The surface this antibody Fv covered on large ribosomal subunit protein uL18 from Desulforudis audaxviator was made of helices rich in charged side chains, neighbouring strands and a few loops, with exposed hydrophobic residues among the polar ones.

The target sequence, possibly one domain of the protein, was: MLNKTSRKEQRERRRIRVRKKITGTRECPRLNVFRSARHIYAQLVDDERGVTLCAASTLLPELKERLGDGGGKIGVARAVGEMIAEKAKSLGIERVVFDRAGYLYHGRVKALAEGARAKGLEF

The starting heavy chain (HC) and light chain (LC) variable domains were: VH: QVQLVQSGAEVKKPGASVKVSCKAFGYTFNNDLIHWVRQAPGQGLEWVGWIITNQDWARYAQKFQGRVTMTRDTSISTAYMELSRLRSDDTAVYYCARATKSLAFAMESWGQGTMVTVSS VL: DIQMTQSPSSVSASVGDRVTIACQASQYIDWLLNWYQQRPGKAPQLLIYKASTLQSGVPSRFSGSGSGTDFTLTINSLQPEDFATYYCQQSYNARRTFGGGTKLEIK

In silico complex, binder last:
């Protein structure tokens, strides 16, 4: 049986590579994305000061209010993107550097990015 | 459960500065906002600004730019608002209010208010 | 800055009445509007956030609606404790602004 590099290991290698090139500041934070099988998380990070400015995820009660009882994984990811962009604008943040955290720009990660752009976040 | 306790009343002369404190109990400063809102006698609410509790990053209302500074000390869970070059029309009750990201930064918990009186 | 205009500035009503308070933003603010209640001599309290979501512990007789620029707060079946001043406030951009307030008085 051939051992294949797991999706988790492949994502971690991509994540390390992306991190080397992407740094957030307070004025232009890093939009960091983390995805599990059931959940997606977004956060805005100021790497210079080592702080998270704000976050959104599928675990927040406010996501339930936005989507009601439904939404596919793509719709949920889009809503998380909308939520992080709304929080960013509420803090006066208009531009970010997108960090897909080694995930391919596809599916839920793409939907999250599209939701954030739809609410006016530039990246 | 969250409680914000503000410093006591202040009487100041025109041209002076005032620094109001707001100590938080029942939670640790993290990535919340502390807002400052004032209310002159018989008047409505007026937003002064906010500070992010996990760093010294603030935004101010346009009319207060250049006169207000908001700071915080995370080691004692305390936020501060300093207003300089006081005028008589700065006489107001000054409130602090906590806002969390889970409520879209709505002002969910309020301090008791600090009366600042500016008189000649 | 985004100006918030409340109307009416005051209203007289009786216990059991239904009251509607309006708030208009000078520009589009999506649904990022909050409502606060302030009883005389007290600090304000959050009633509603994101236009229509009740804060924990707020009675169901309070409701909010609207999006874009036009918003309303409705109080069904007024109670004695509801006689207070009500403020709307936008969270759309970094610089928050309040409406001028609506004083609800007992008739």
């Amino acid at each position: 049986m051939l051992n294949k590099t797991s999706r988790k290991e492949q994502r971690e290698r991509r994540r390390i590579r992306v991190r080397k090139k992407i740094t957030g500041t307070r004025e232009c934070p890093r939009l960091n994305v983390f995805r599990s099988a059931r959940h997606i998380y977004a956060q805005l990070v100021d790497d210079e000061r080592g702080v998270t400015l704000c976050a959104a995820s599928t675990l927040l009660p406010e996501l339930k209010e936005r989507l009601g009882d439904g939404g596919g994984k793509i719709g949920v990811a889009r809503a998380v993107g909308e939520m992080i962009a709304e929080k960013a604008k509420s803090l006066g943040i208009e531009r970010v550097v997108f960090d897909r955290a080694g995930y391919l720009y596809h599916g839920r990660v793409k939907a999250l990015a599209e939701g954030a752009r739809a609410k006016g976040l530039e990246f | 459960q969250v409680q914000l306790v503000q410093s006591g009343a202040e009487v100041k002369k025109p041209g002076a500065s005032v620094k109001v404190s707001c100590k938080a109990f029942g939670y640790t400063f993290n990535n919340d906002l502390i807002h400052w809102v004032r209310q002159a006698p018989g008047q409505g609410l007026e937003w002064v600004g906010w500070i992010i509790t996990n760093q010294d990053w603030a935004r101010y209302a346009q009319k207060f730019q250049g006169r207000v500074t908001m700071t915080r000390d995370t080691s004692i869970s305390t936020a501060y608002m300093e207003l300089s070059r006081l005028r008589s029309d700065d006489t107001a009750v000054y409130y602090c209010a906590r806002a969390t990201k889970s409520l879209a930064f709505a002002m969910e918990s309020w301090g008791q208010g600090t009366m600042v009186t500016v008189s000649s | 800055d985004i100006q918030m205009t409340q109307s009416p500035s005051s209203v007289s009503a009786s216990v059991g009445d239904r009251v509607t308070i309006a708030c208009q933003a000078s520009q589009y603010i999506d649904w990022l509007l909050n409502w606060y209640q302030q009883r005389p001599g007290k600090a304000p309290q959050l009633l509603i956030y994101k236009a229509s979501t009740l804060q924990s512990g707020v009675p169901s007789r309070f409701s909010g609606s609207g999006s874009g620029t036009d918003f309303t707060l409705t109080i069904n079946s007024l109670q004695p404790e509801d006689f207070a001043t009500y403020y709307c406030q936008q969270s759309y951009n970094a610089r928050r602004t309040f409406g001028g307030g609506t004083k609800l008085e007992i008739k």

All structures and outcomes here were computed, and none was checked by experiment. Numbering is sequential along each chain, and residues without an HC or LC label belong to the target. Each mutant was made from the baseline, the best design up to that point, and compared with it.

The first mutant combined HC I52P with LC K50N/R96H. HC I52 in CDR-H2 had only grazed L53, whereas LC K50 in CDR-L2 formed a salt bridge with E65, and LC R96 in CDR-L3 lay against S90 and hydrogen-bonded to it, backbone included. The combination was predicted to weaken binding greatly and was dropped. No reliable pose emerged. Losing the salt bridge, shortening the reach to S90 or distorting a loop with proline could each have hurt, but their effects could not be separated.

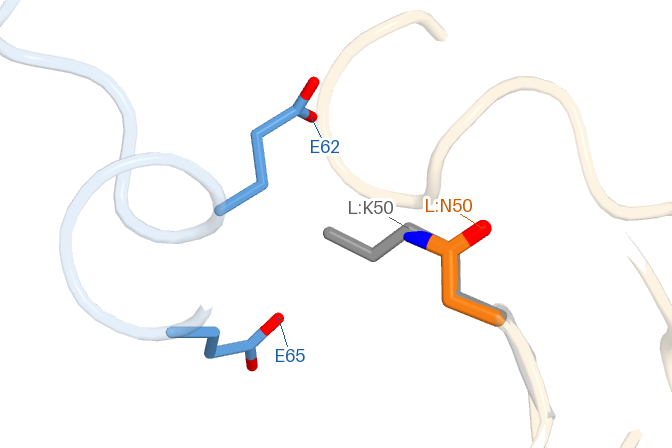
LC K50N is overlaid on the baseline pose near E62 and E65, with the old side chain gray, the new one orange and target residues blue. These views use one predicted model apiece and draw its polar contacts as dashes; the text follows the consensus of the predictions, so the two can differ.

LC N93D altered a CDR-L3 residue that lightly brushed K89 and S90. This mutant scored far below the baseline and could not be placed on the target with confidence. The original contacts did not explain the result, since an aspartate near a lysine might have seemed a natural match.

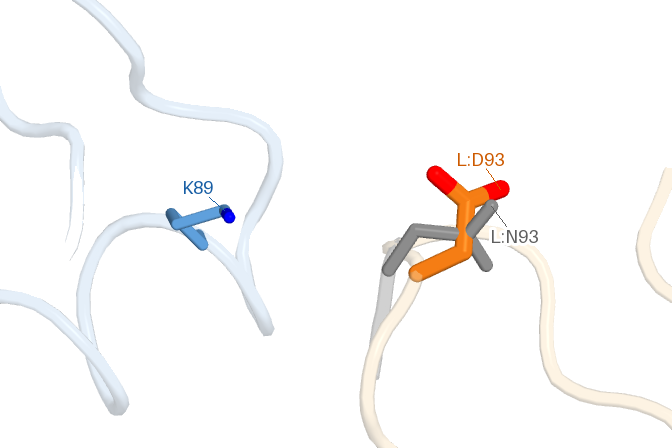
LC N93D is overlaid on the baseline pose beside K89.

Next door, LC Y92K replaced a tyrosine that was also in marginal contact with K89 and S90. The calculation strongly disfavored it, leaving the starting design as the baseline. With no dependable pose, the cause remained uncertain: the new positive charge may have repelled K89, or the ring may have supported the shape of CDR-L3.

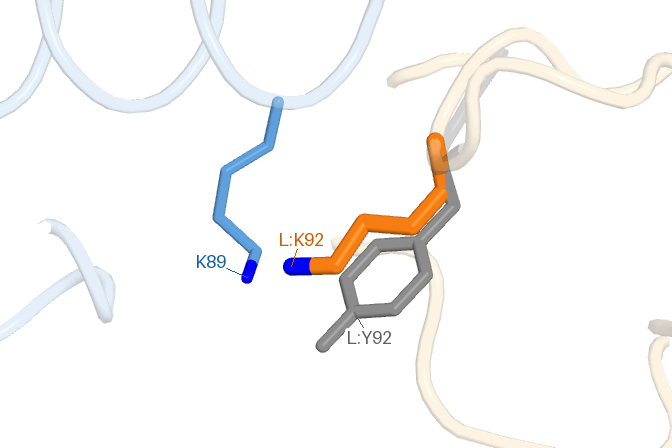
LC Y92K is shown with K89.

HC Q55Y changed a CDR-H2 glutamine that rested on V51 in a target strand. It was predicted to strengthen binding and was carried forward. The tyrosine hydrogen-bonded to D46 and lay across D46, R49, V51 and L53. A broad ring tipped with a hydroxyl can meet both nonpolar and charged neighbours, which may have helped in this background.

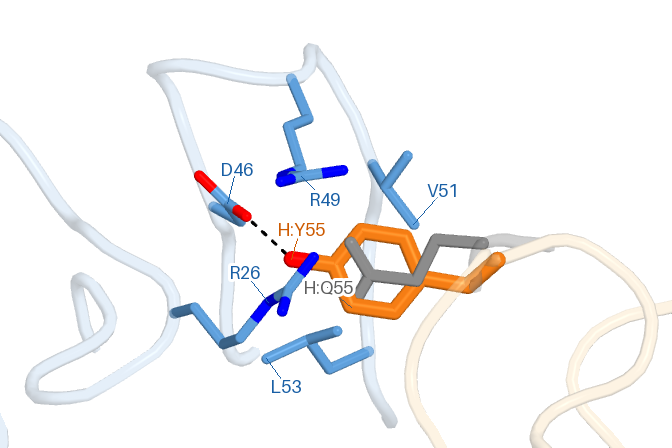
HC Q55Y is shown with R26, D46, R49, V51 and L53.

In CDR-H3, HC K101Q replaced a lysine that leaned against K87 and hydrogen-bonded to it through its own backbone. The mutant was a far better predicted binder and became the baseline. The glutamine packed against C54 and K87 and formed a hydrogen bond to the backbone of A55, although packing was lost between HC W57 and L53 and between LC R96 and S90. The neutral amide probably relieved repulsion between the lysines while offering a good partner for exposed backbone.

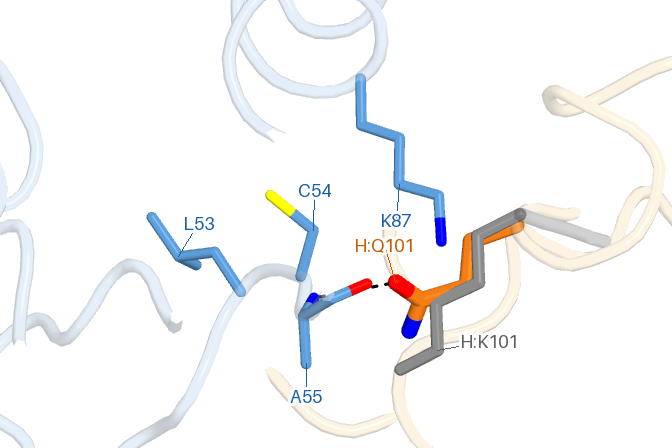
HC K101Q is shown with L53, C54, A55 and K87.

HC F105L, in the same loop, exchanged a phenylalanine that contacted K87 and L91. The change was expected to hurt and was not kept. Leucine still reached L91 but no longer met K87, and the hydrogen bond from HC Q101 to A55 disappeared. The larger ring seemed both to span this part of the helix and to position the rest of CDR-H3.

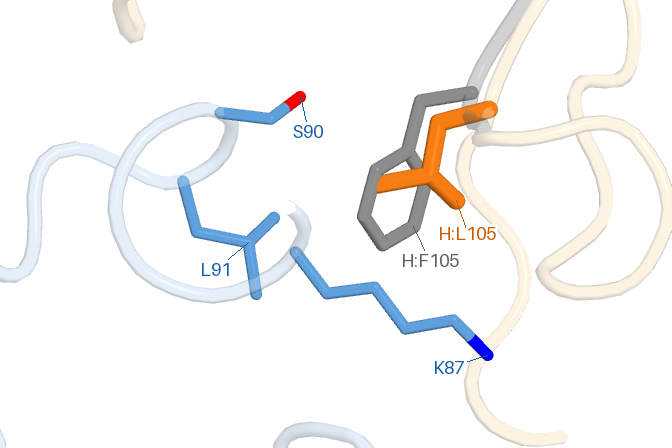
HC F105L is shown with K87, S90 and L91.

Another mutant joined HC I52M/L103M to LC W31Y. Beforehand, HC I52 only skimmed L53, HC L103 in CDR-H3 had no lasting target contact, and LC W31 in CDR-L1 rested against E86. The calculation favored the set, and all three changes entered the baseline. HC M52 now packed against L91, as did HC W57, while HC M103 still had no consistent partner. LC Y31 kept the packing with E86 and hydrogen-bonded to both R66 and E86. Better burial of L91 and a hydroxyl between charged residues were both plausible contributors, but no change was tested alone.

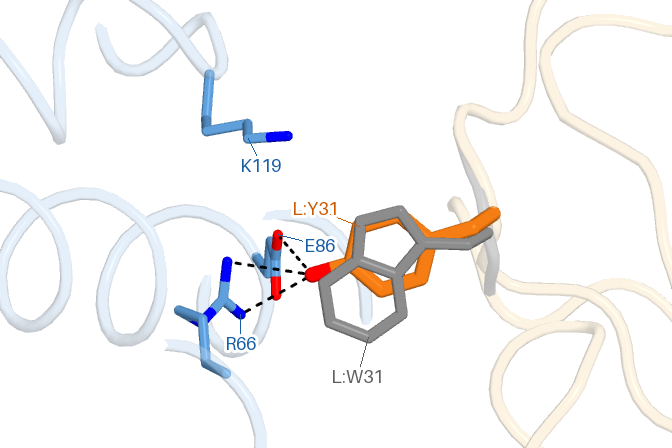
LC W31Y is shown with R66, E86 and K119.

HC R59I replaced a CDR-H2 arginine that donated a hydrogen bond to the backbone of L91. Predicted binding was essentially unchanged, and the arginine stayed. Isoleucine made no persistent contact, suggesting that the bond had little net value, as can happen when water competes for the same groups.

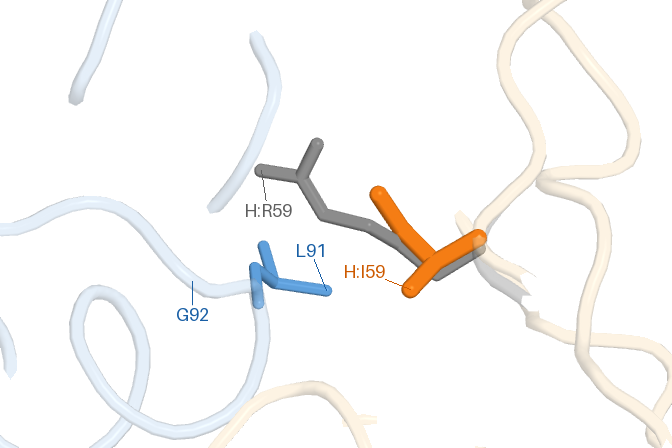
HC R59I is shown with L91 and G92.

HC L33W/W57Q was then tried together with LC A94M. HC L33 in CDR-H1 had touched L91, HC W57 in CDR-H2 had covered R26, L91 and I93, and LC A94 in CDR-L3 had grazed the stretch from K89 to G92. This was a poorer predicted binder and was set aside. HC W33 contacted L91, LC M94 contacted L91 and G92, and HC Q57 packed only against R26, with a hydrogen bond to it. Elsewhere, HC M52 shifted from L91 to L53, HC N31 lost its hydrogen bond to the T52 backbone, and HC R59 came close to the similarly charged R26. Added bulk around L91 may have displaced its neighbours, though this mutant could not single out a cause.

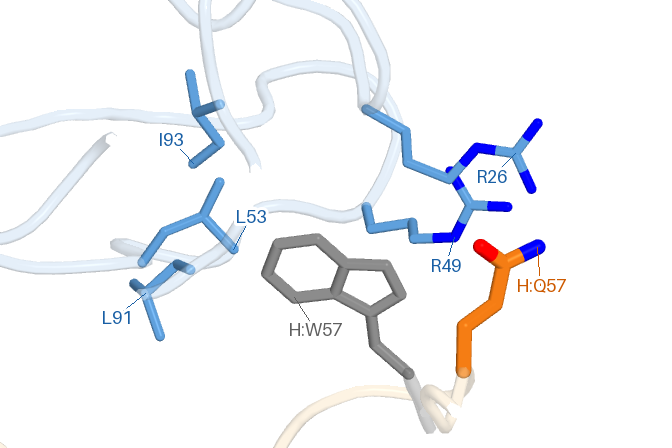
HC W57Q is shown with R26, R49, L53, L91 and I93.

LC R96K exchanged the arginine that hydrogen-bonded to S90 and its backbone. It scored level with the baseline and was not adopted. Lysine made the same kinds of bond, so either long, positively charged donor appeared adequate here.

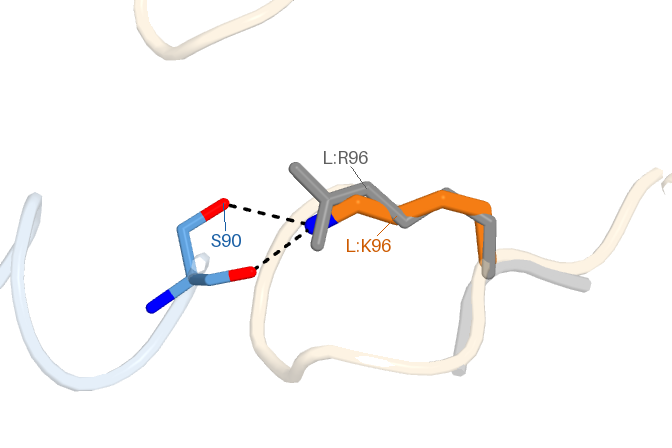
LC R96K is shown with S90.

HC Y55G removed the side chain that hydrogen-bonded to D46 and by now lay over R26, D46, R49, V51 and L53. The calculation showed no clear preference, and tyrosine was retained. Glycine had no stable contact, and LC L32 also lost its packing against E86. The contacts did not explain this tolerance, given the earlier gain from tyrosine. The changes adopted since then may have made this patch less important.

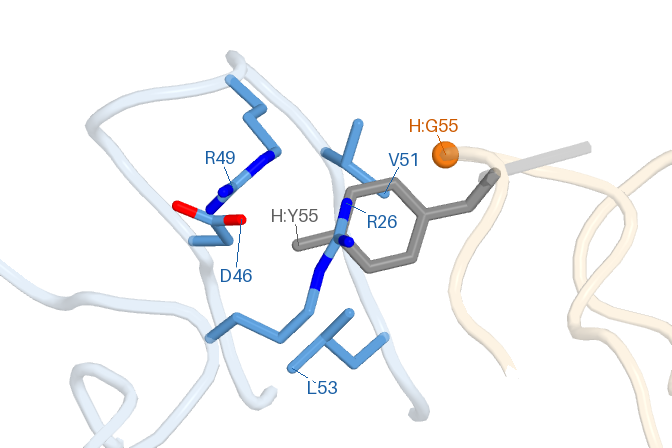
HC Y55G is shown with R26, D46, R49, V51 and L53.

HC A104F put a ring on a CDR-H3 alanine that scarcely reached S90. It was expected neither to help nor to hurt, so the baseline stood. The phenylalanine packed against C54, K87 and L91, and HC M52 gained contact with L53. The cost of accommodating the ring may have offset the extra packing.

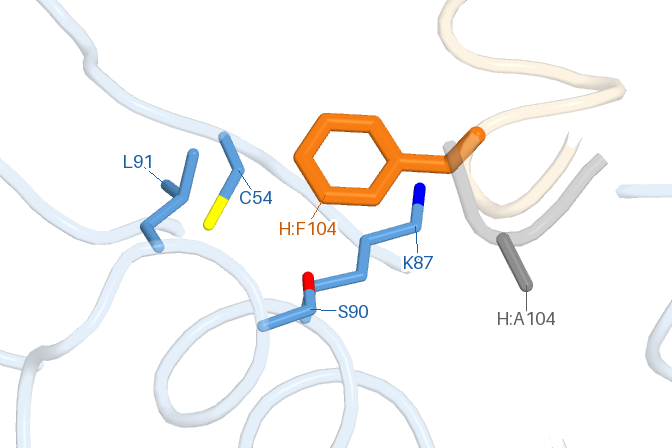
HC A104F is shown with C54, K87, S90 and L91.

HC S102Q lengthened a CDR-H3 residue in glancing contact with E62. The mutant was a comparable predicted binder and was not carried forward. Glutamine likewise only brushed E62, while LC L32 lost contact with E86. The longer side chain apparently found no useful partner.

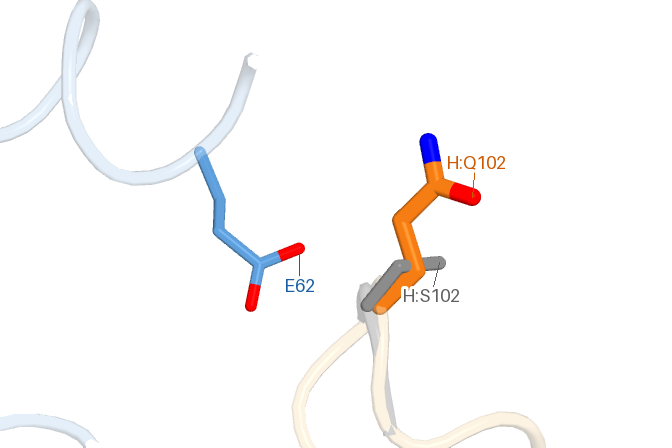
HC S102Q is shown with E62.

HC W57Q was also made alone, replacing the tryptophan over R26, L91 and I93. It scored about the same as the baseline, which was kept. Glutamine just reached R26, and packing was lost between HC M52 and L91 and between LC L32 and E86. The other residues around L91 may have sufficed. This suggested that the earlier decline with HC W57Q arose from HC L33W, LC A94M or the changes acting together.

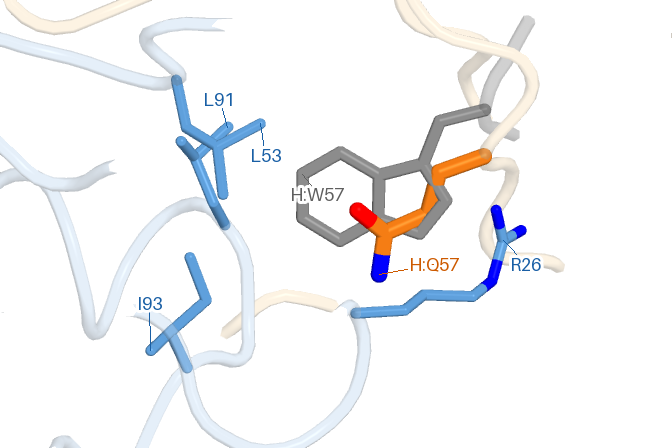
HC W57Q is shown with R26, L53, L91 and I93.

The best design overall carried HC I52M/Q55Y/K101Q/L103M and LC W31Y. It was a far better predicted binder than the start, and its interface was modelled with confidence.

Its sequence was: VH: QVQLVQSGAEVKKPGASVKVSCKAFGYTFNNDLIHWVRQAPGQGLEWVGWIMTNYDWARYAQKFQGRVTMTRDTSISTAYMELSRLRSDDTAVYYCARATQSMAFAMESWGQGTMVTVSS VL: DIQMTQSPSSVSASVGDRVTIACQASQYIDYLLNWYQQRPGKAPQLLIYKASTLQSGVPSRFSGSGSGTDFTLTINSLQPEDFATYYCQQSYNARRTFGGGTKLEIK

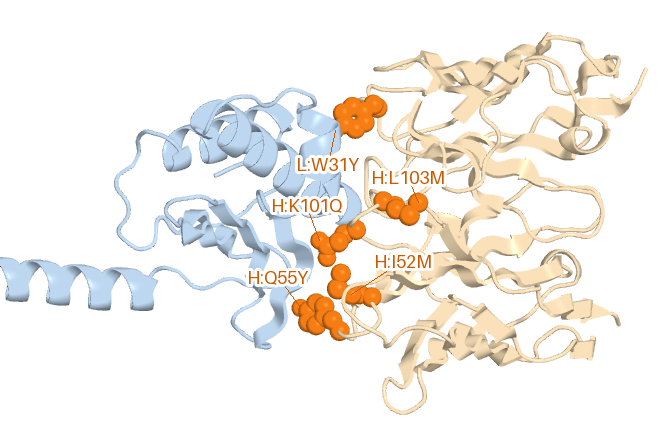
The whole final complex is shown with the target pale blue, the binder pale orange and side chains that differ from the start as orange spheres.

Against this target, the predictions favored a binder centred on the helical stretch from E86 to L91. The clearest preferences lay in CDR-H3: neutral glutamine over lysine at HC 101, beside K87 and the A55 backbone, and an aromatic ring over leucine at HC 105. Hydrophobic HC L33, HC W50 and HC M52 gathered around L91, a long donor at LC 96 engaged S90, and LC Y31 linked R66 and E86, although HC M52 and LC Y31 were favored only as part of a set. Tyrosine scored above glutamine at HC 55, but in the best design that side chain, HC W57 and HC R59 could each be replaced with little predicted effect, and extra bulk at HC 102 or HC 104 brought no clear gain.

The predictions also favored keeping LC Y92 and LC N93, where the charged replacements tried were very costly despite sparse starting contacts. They argued against combining proline at HC 52 with the loss of LC K50 and LC R96, and against the combination that added bulk around L91 while removing HC W57.